The target is the head decoration protein, from the Terrabacteria group; the sequence shown may be one domain of it.

Target sequence: MAENLYSKIGEVKLDNLIADSIVPVLVKGITLEKGQGVLKRGTVLGIVTATGLAKVVDSSKTDGTENADCILADDVDTGDGSATTDFPAQAYISGCFNRNALIFGGTDTVEKHETRLRELGIFLKDNIAY

Starting antibody Fv, heavy chain (HC) and light chain (LC), each numbered sequentially: VH: EVQLVESGGGLVQPGKSLKLSCEASGFTFSDYAMHWVRQAPGRGLESVAYIGRSGSDIKYADAVKGRFTVSRDNAKNLLFLQMNILKSEDTAMYYCARDLAGSVYWGQGTMVTVSS VL: DIQMTQSPSSLPASLGDRVTINCQASQDISKYLNWYQQKPGKAPKLLIYYADKLADGVPSRFSGSGSGRDSSFTISSLESEDIGSYYCQQLDDALGTFGPGTKLEIK

Backbone model:
């Protein structure tokens, strides 16, 4: 569902994820694998090669999710794994984002993934909230 | 192995056009933003154009806006640079690059010479 | 476009010298700045990224510093293999503009 322009733009600036509009912000639909708990807006996601499901990026993995792919656009509660289905969501595939607002899996930090994100057309800035 | 091979350079008169191509192999081309960079003989490096992985997010250097058009064909692993209204200052070796930051994968370049 | 300048444009130096090259951007680019070495006839080699981080396999005699509009690159003790041209590059936008370069020569 398309977001209401006024509420999302204002809230996005207040939550400090999107840094500027120099690069167009583009989105795609994804399906989050169930059982990851609450995933916050700004979580960097990788794609499981075998299933196409999205999980939080974690450089210690070997299933494809060690590589950044996109950034989760909205909070999603994926539960504890008891659900019968996985969770559709939207994710950013381009744009300029606040480097300090991103969330990674495991013990990863932004330095681990920044080069890959730039390769994808996702740019990070050292912005502080306006 | 990652390979980028530029082609389409040559000698051309001012005001004319050339189209450069870059063929990519050894990686999933559609997952990467791509760049054109040039280096005039005896001069430094100059960014020319950027195109995002979807092909719709495009940026040009001021010196080439309105004259150059970057495009890509992800099904064929091809990157293009259409150069119109060529000027003598466009004379340079033109490189395609997968990334300008940490992982610097560049082609061998194709030479464009613009002279009367 | 973000304009980049470098100083000096040419730098003669002796082996063992401490060498410093400066780079200035036309606007605040935070720490989004890389340093490259280019040998004649070859592609640029990344030395420093994110202003002050050493790229893999690069000797520790190379370093970088700075943020905002001003950055510097240092070779602590010049070796003969360090001859070449050095470029800064801003990465605060998609274009990634380069500085004009500094030619480092052994005198």
């Amino acid at each position: 569902m398309a977001e209401n322009l006024y509420s999302k733009i204002g809230e996005v600036k207040l939550d400090n994820l999107i840094a500027d509009s120099i690069v167009p912000v583009l989105v795609k639909g994804i399906t989050l694998e169930k059982g990851q708990g609450v995933l916050k807006r700004g979580t960097v996601l990788g794609i499981v090669t075998a299933t196409g499901l999205a999980k939080v990026v974690d450089s210690s993995k070997t299933d494809g999710t060690e590589n950044a792919d996109c950034i989760l656009a909205d909070d999603v509660d994926t539960g504890d794994g008891s659900a019968t289905t996985d969770f559709p969501a939207q994710a950013y595939i381009s744009g300029c984002f606040n480097r300090n607002a991103l969330i990674f899996g495991g013990t990863d930090t932004v330095e681990k993934h920044e080069t890959r994100l730039r390769e994808l057309g996702i740019f990070l800035k050292d912005n502080i909230a306006y | 192995e990652v390979q980028l091979v530029e082609s389409g350079g040559g000698l051309v008169q001012p005001g004319k056009s050339l189209k450069l191509s870059c063929e990519a192999s050894g990686f999933t081309f559609s997952d990467y933003a791509m760049h054109w960079v040039r280096q005039a003989p005896g001069r430094g490096l100059e960014s020319v154009a950027y195109i995002g992985r979807s092909g719709s997010d495009i940026k040009y250097a001021d010196a080439v806006k309105g004259r150059f058009t970057v495009s890509r064909d992800n099904a064929k692993n091809l990157l293009f640079l259409q150069m119109n209204i060529l000027k003598s200052e466009d004379t340079a070796m033109y490189y395609c690059a997968r990334d300008l930051a940490g992982s610097v994968y560049w082609g061998q370049g194709t030479m464009v010479t613009v002279s009367s | 476009d973000i304009q980049m300048t470098q100083s000096p444009s040419s730098l003669p130096a002796s082996l063992g010298d401490r060498v410093t090259i400066n780079c200035q951007a036309s606007q605040d680019i935070s720490k989004y700045l890389n340093w490259y070495q280019q040998k004649p006839g070859k592609a640029p080699k990344l030395l420093i990224y994110y202003a002050d981080k050493l790229a893999d396999g690069v000797p520790s005699r190379f370093s970088g510093s700075g943020s905002g509009r001003d950055s510097s690159f240092t070779i602590s003790s010049l070796e003969s293999e360090d001859i070449g041209s050095y470029y800064c590059q801003q990465l605060d936008d998609a274009l990634g503009t380069f500085g004009p370069g500094t030619k480092l020569e052994i005198k």

Every structure and every outcome below is a computed prediction of interface quality, and no laboratory measurement stands behind any of them.

Problem: The first candidate carries HC p.Arg53Tyr + LC p.Tyr32Phe. HC Arg53, in CDR-H2, uses its side chain to hydrogen-bond to the backbone of target Asp69, Ile93 and Leu120, forms a salt bridge with target Asp69, and lies against target Ile93 and Leu120. LC Tyr32, in CDR-L1, hydrogen-bonds to the backbone of target Leu124 and Lys125 and packs on target Leu124, Lys125 and Asp126. What happens when both change?

Solution: A predicted loss, so the starting design remains the current lead. The model does not place either new side chain reliably. A likely reason is lost polarity: Tyr has no positive charge to offer target Asp69, and Phe has no hydroxyl. The pair cannot say which edit matters more.

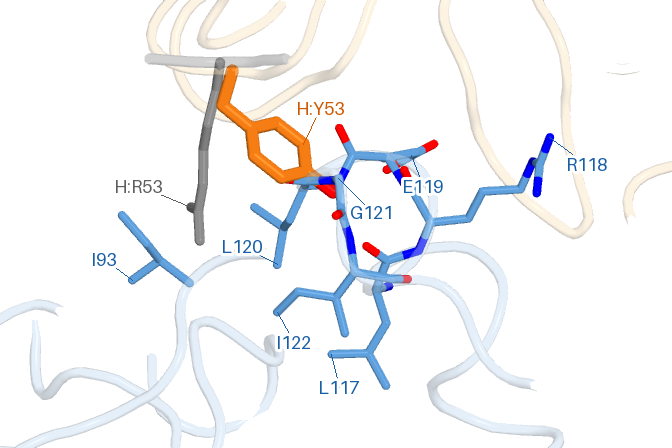
HC p.Arg53Tyr laid onto the earlier design's pose, with the old side chain in gray, the new one in orange, and target residues including Arg118, Glu119 and Leu120 in blue. Throughout, dashed lines are the polar contacts of just the one model drawn; only those that persist from model to model count as bonds in the text.

Problem: The next candidate makes a single edit to the current lead, HC p.Arg53Ser. The contacts at stake are those of HC Arg53 with target Asp69, Ile93 and Leu120. Can a small polar residue stand in for the long, charged one?

Solution: The result is again a predicted loss, and the current lead stands. Ser53 has no dependable modelled position. Ser is probably too short, and it is uncharged, so it cannot replace the salt bridge to target Asp69. This time the edit is alone, so the loss belongs to position 53.

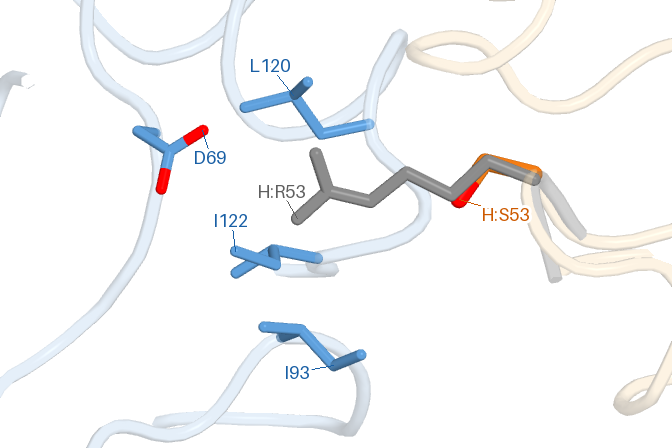
HC p.Arg53Ser laid onto the earlier design's pose, with target Asp69, Ile93, Leu120 and Ile122.

Problem: Now the light chain: LC p.Leu91Arg, in CDR-L3. LC Leu91 packs on target Arg118 and also hydrogen-bonds to it through its own backbone. What does a positive charge do here?

Solution: The model reports a predicted loss, and the current lead is unchanged. No trustworthy position emerges for Arg91. The probable reason is charge: the edit sets one Arg beside another, target Arg118, where like charges repel.

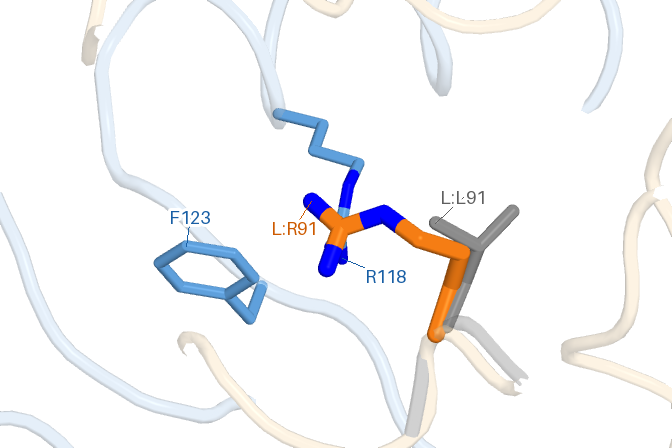
LC p.Leu91Arg laid onto the earlier design's pose, with target Arg118 and Phe123.

Problem: The candidate is LC p.Lys53Pro, in CDR-L2. LC Lys53 makes only marginal contact with target Glu111. How much does the swap to a rigid, uncharged residue matter?

Solution: A large predicted gain. LC Pro53 is carried forward in the new current lead. Yet Pro53 itself has no lasting contact with the target. Nearby, LC Tyr50 now packs on target Glu114 but no longer on target Arg99, while LC Tyr32 gives up its hydrogen bond to the backbone of target Lys125 and its packing there. These contacts do not explain so large a gain; a stiffer loop is one possibility, no more.

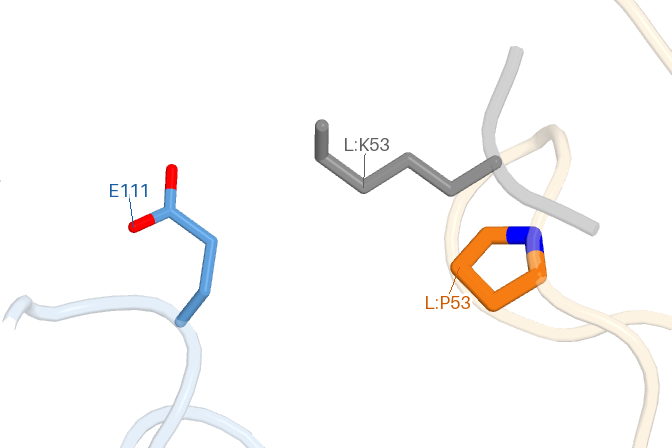
LC p.Lys53Pro, with target Glu111.

Problem: Two edits go onto the Pro53 lead: HC p.Tyr32Gly + LC p.Asp93Asn. HC Tyr32, in CDR-H1, packs on target Glu119. LC Asp93, in CDR-L3, makes a backbone hydrogen bond to target Arg118. Does removing a ring and a charge together shift the prediction?

Solution: There is no predicted change to speak of, and the current lead is kept. HC Gly32 has only slight contact with target Glu119 and Leu120, and LC Asn93 only grazes target Phe123. HC Ala101 stops packing on target Arg118, but HC Ala101 and HC Gly102 each gain a backbone hydrogen bond to target Glu119. These new bonds may offset what is lost, though the pair does not separate the two edits.

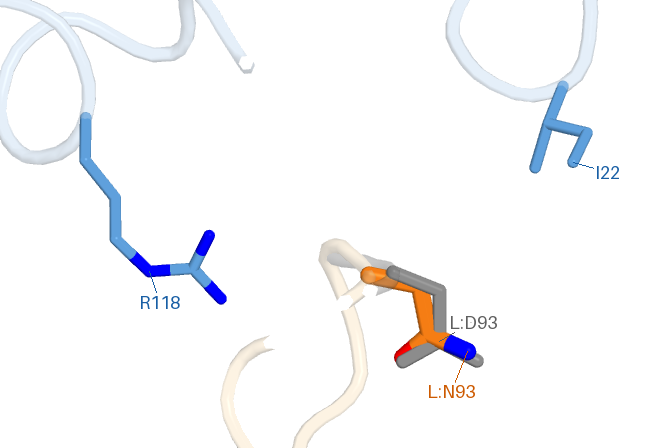
LC p.Asp93Asn, with target Ile22 and Arg118.

Problem: This candidate alters two neighbors in CDR-L3, LC p.Leu91Gln + LC p.Asp92Glu. LC Leu91 packs on target Arg118 and bonds to it through its backbone. LC Asp92 forms a salt bridge with target Lys125, packs on it, and adds a backbone hydrogen bond. Glu keeps the acidic charge; is that enough?

Solution: Here the answer is a large predicted loss, and the current lead holds. Neither new side chain is placed with confidence. Charge at 92 is preserved, so charge alone evidently does not secure this pair of positions; the extra length of Glu may not suit the site. Which edit does the damage is unresolved.

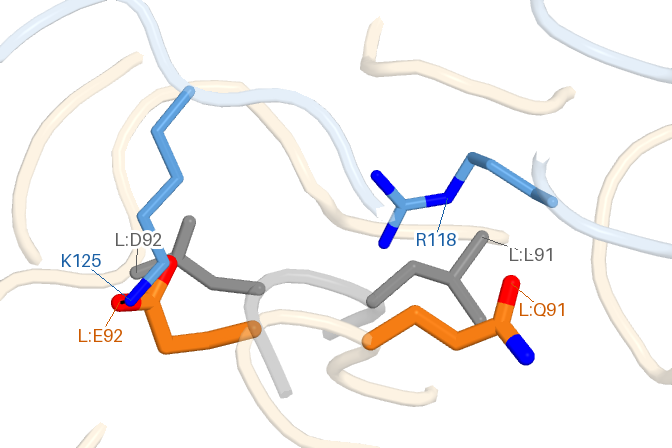
LC p.Asp92Glu and LC p.Leu91Gln, with target Arg118 and Lys125.

Problem: Attention moves to CDR-H3 with HC p.Arg98Leu + HC p.Asp99Gln. In the current lead HC Arg98 has no steady contact with the target, whereas HC Asp99 forms a salt bridge with target Arg118 and packs on target Arg118 and Glu119. What follows when both charges go?

Solution: A large predicted loss follows, leaving the current lead in place. The model is unsure where Leu98 and Gln99 sit. The likelier cause is at 99, where neutral Gln cannot form the salt bridge with target Arg118, but the candidate does not isolate it.

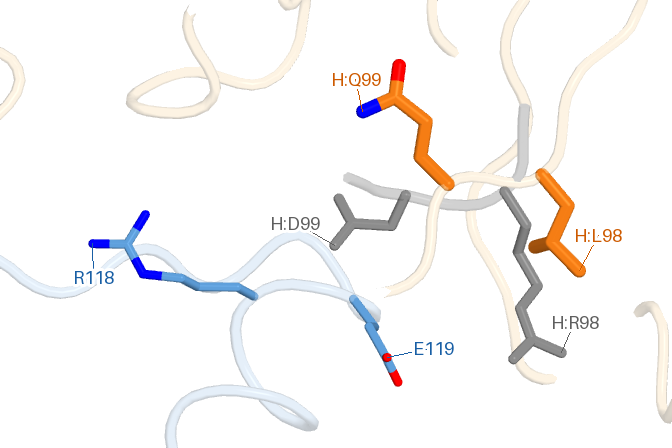
HC p.Asp99Gln and HC p.Arg98Leu, with target Arg118 and Glu119.

Problem: HC p.Asp99Gln returns with a different partner, LC p.Tyr50His. HC Asp99 has the salt bridge with target Arg118 described above; LC Tyr50, in CDR-L2, packs on target Glu114. What does this combination do?

Solution: The candidate shows a large predicted loss, and the current lead stays. Both new residues lack a clear modelled position. The missing negative charge opposite target Arg118 again offers a plausible reason. Two different pairs containing Gln99 now fare badly, which is suggestive but not proof.

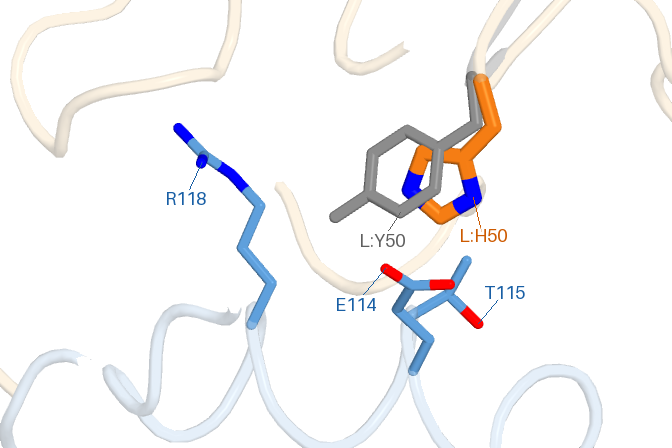
LC p.Tyr50His laid onto the earlier design's pose, with target Glu114, Thr115 and Arg118.

Problem: The next candidate joins HC p.Tyr50Thr, in CDR-H2, to LC p.Ala94Leu, in CDR-L3. Both original residues pack on target Phe123. What is the effect of shrinking one and enlarging the other?

Solution: The prediction is a large loss, with no change of lead. Neither replacement settles into a confident position. Thr has no aromatic ring to lay against target Phe123, which may be the reason, but Leu94 cannot be cleared or blamed from this pair.

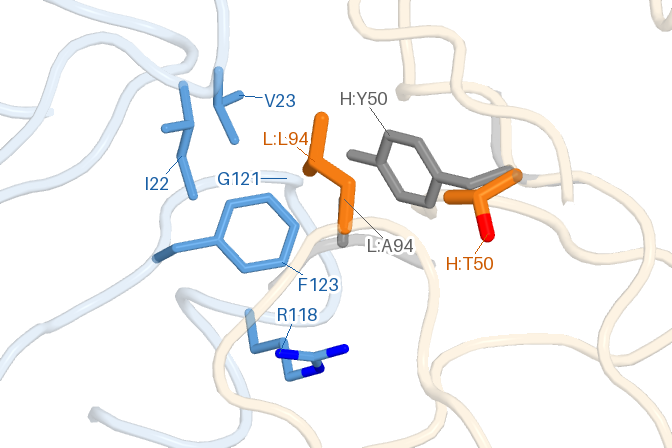
LC p.Ala94Leu and HC p.Tyr50Thr laid onto the earlier design's pose, with target residues including Val23, Arg118 and Phe123.

Problem: The candidate is LC p.Tyr50Arg + LC p.Leu91Phe. LC Tyr50 packs on target Glu114; LC Leu91 packs on target Arg118 and holds it with a backbone hydrogen bond. Arg brings a charge opposite to that of Glu114, and Phe a larger hydrophobic surface. Do they help?

Solution: Another large predicted loss, so the current lead is retained. The model cannot say with confidence where either side chain goes. Simple charge matching with target Glu114 would favor Arg, so the contacts leave this result unexplained, and the two edits cannot be told apart.

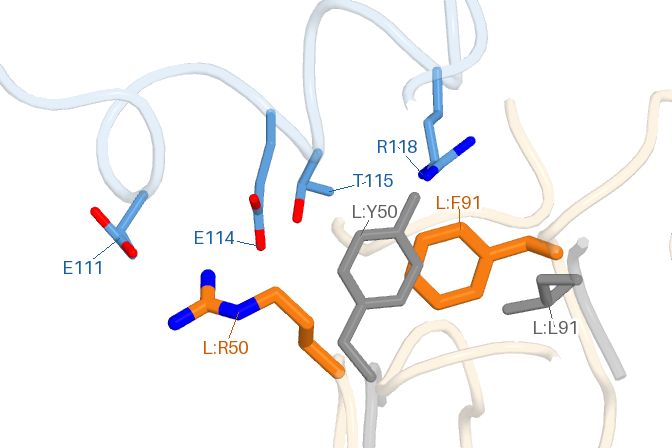
LC p.Tyr50Arg and LC p.Leu91Phe, with target Glu111, Glu114, Thr115 and Arg118.

Problem: A single edit, LC p.Asp92Ser, tests CDR-L3 again. LC Asp92 has its salt bridge, packing and backbone hydrogen bond, all with target Lys125. What does a small neutral residue do in its place?

Solution: The lone edit brings a large predicted loss, and the current lead survives. Ser92 has no firm position in the model. The simplest inference is that an uncharged Ser cannot pair with the positive charge of target Lys125.

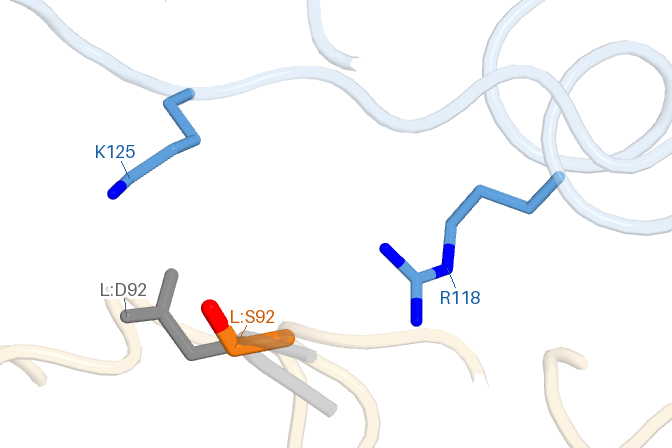
LC p.Asp92Ser, with target Arg118 and Lys125.

Problem: The current lead receives HC p.Leu100Asn, in CDR-H3, + LC p.Ala94Met, in CDR-L3. HC Leu100 has no steady contact with the target; LC Ala94 packs on target Phe123. Where does this pair lead?

Solution: To a large predicted gain. HC Asn100 and LC Met94 join LC Pro53 in the new current lead. Asn100 still has no steady contact, while Met94 packs on target Val23, Pro24 and Phe123. Two hydrogen bonds disappear: HC Lys59 to the backbone of target Ile22, and LC Tyr32 to target Glu114. Met's larger hydrophobic side chain plausibly contributes, but the edits come together and the credit stays shared.

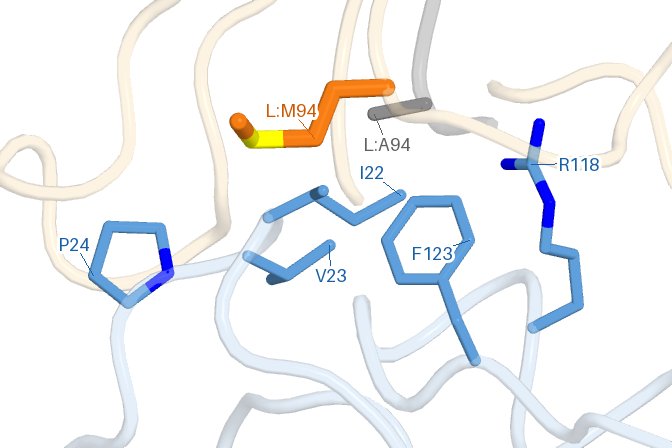
LC p.Ala94Met, with target residues including Val23, Pro24 and Phe123.

Problem: On this new lead, the candidate is HC p.Val104Thr + LC p.Asp93Gly. HC Val104, in CDR-H3, has no steady target contact; LC Asp93 makes its backbone hydrogen bond to target Arg118. What is the joint effect?

Solution: It is a predicted loss, and the lead does not move. Thr104 remains without steady contact, and Gly93 just brushes target Arg118 and Phe123. LC Tyr32 gains a hydrogen bond to target Glu114 and packs there, but its packing on target Leu124 goes, as do the LC Ser30 hydrogen bond to target Asp126 and LC Tyr49's packing on target Thr115. Gly may leave the loop too flexible, though this pair cannot show it.

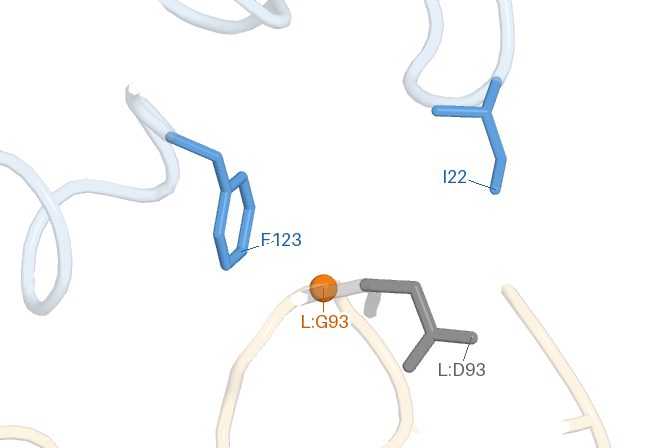
LC p.Asp93Gly, with target Ile22 and Phe123.

Problem: CDR-H2 takes HC p.Ser56Asn + HC p.Asp57Pro. HC Ser56 scarcely meets target Leu26; HC Asp57 packs on target Pro24 and Leu26. Does the prediction respond?

Solution: Hardly: there is no clear predicted change, and the current lead continues. Asn56 has the same faint contact as Ser56. Pro57 keeps target Pro24 but loses Leu26, while HC Asp31 gains a backbone hydrogen bond to target Arg116. The modest contacts at the edited positions probably explain the small effect.

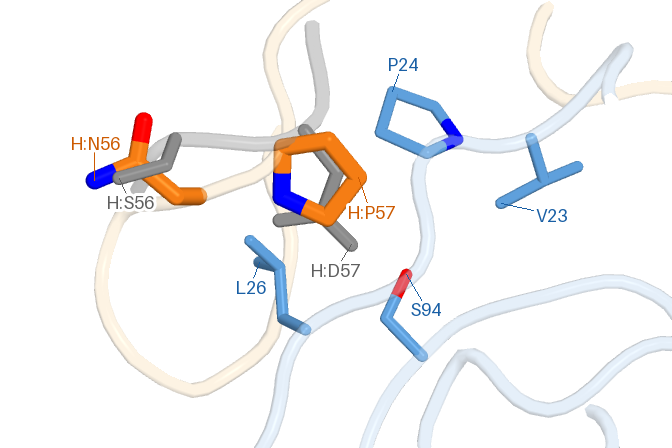
HC p.Asp57Pro and HC p.Ser56Asn, with target Val23, Pro24, Leu26 and Ser94.

Problem: LC p.Asp93Gly now appears alone on the current lead. Its contact at stake is the backbone hydrogen bond to target Arg118. What does the isolated edit show?

Solution: Alone, it still gives a predicted loss, so the lead is unchanged and Gly93 is enough to do harm. Gly93 only skims target Arg118 and Phe123. LC Tyr32 gains a hydrogen bond to target Glu114, but LC Tyr50 stops packing on target Thr115, and LC Asp92 loses its backbone hydrogen bond to target Lys125. Extra flexibility from Gly is a reasonable inference; lost charge is a weaker one, since neutral Asn93 was tolerated in an earlier pair.

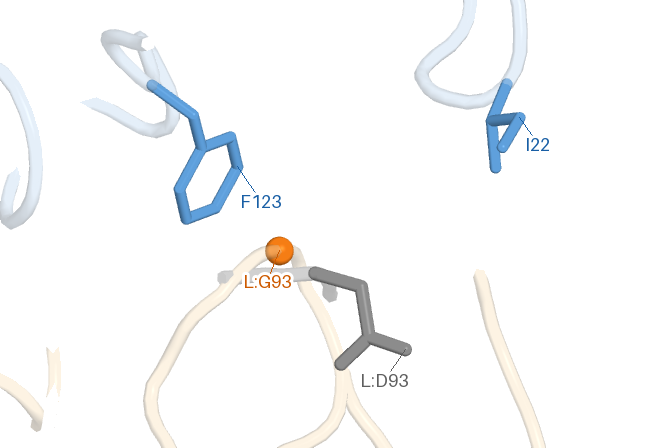
LC p.Asp93Gly as a single edit, with target Ile22 and Phe123.

Problem: The candidate is HC p.Gly102Glu, in CDR-H3. HC Gly102 has no steady contact with the target. Is a long acidic side chain useful here?

Solution: It yields no meaningful predicted change, and the current lead is kept. Glu102 does reach the target, hydrogen-bonding to and packing on target Thr115, and HC Asp31 gains a backbone hydrogen bond to target Arg116. Against that, HC Tyr32 loses its hydrogen bond to target Arg116 and HC Ala101 its packing on target Arg118. The gains and losses may roughly cancel.

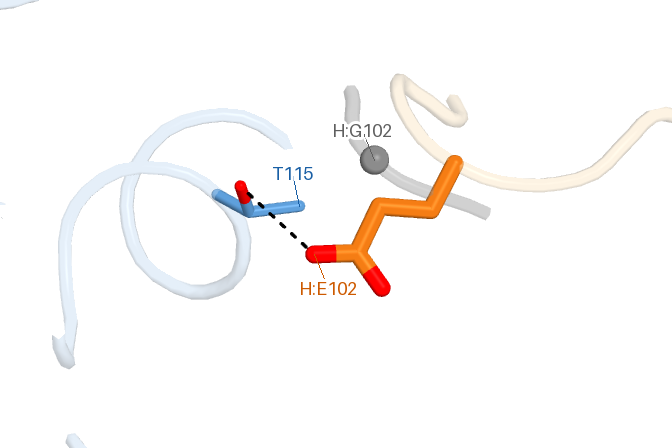
HC p.Gly102Glu, with target Thr115.

The best design overall is therefore the lead carrying LC p.Lys53Pro + HC p.Leu100Asn + LC p.Ala94Met, a large predicted gain over the start, with a predicted interface of moderate confidence.

Final design: VH: EVQLVESGGGLVQPGKSLKLSCEASGFTFSDYAMHWVRQAPGRGLESVAYIGRSGSDIKYADAVKGRFTVSRDNAKNLLFLQMNILKSEDTAMYYCARDNAGSVYWGQGTMVTVSS VL: DIQMTQSPSSLPASLGDRVTINCQASQDISKYLNWYQQKPGKAPKLLIYYADPLADGVPSRFSGSGSGRDSSFTISSLESEDIGSYYCQQLDDMLGTFGPGTKLEIK

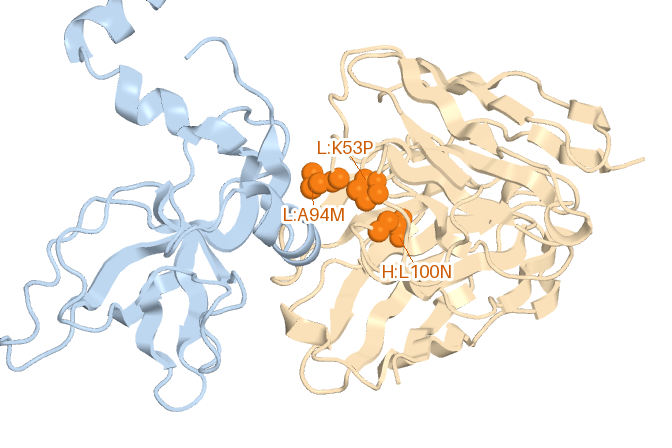
The whole final complex, with the target in pale blue, the binder in pale orange, and the side chains that differ from the start as orange spheres.

What does this target want from a binder? The predictions favor matching its charges first. HC 53 wants Arg for target Asp69 and the nearby backbone: Ser alone loses, and Tyr loses in a pair. LC 92 wants Asp for target Lys125: Ser alone loses heavily, and Glu does so beside another edit. HC 99 probably wants Asp for target Arg118, though Gln was tried only in pairs.

Around target Phe123 they favor hydrophobic and aromatic surface. HC Tyr50 seems worth keeping, and Met suits LC 94 within a winning pair; Leu there appeared only in a losing one. LC 91 is best left as Leu: Arg alone loses, and Gln and Phe fail in company. LC Tyr50 also looks worth keeping, since His and Arg both fail in pairs. Pro at LC 53 helps by itself, for reasons the contacts do not reveal.

The things to avoid are added positive charge beside target Arg118 and Gly at LC 93. HC 32, 56, 57 and 102 appear more forgiving, at least for the edits tried.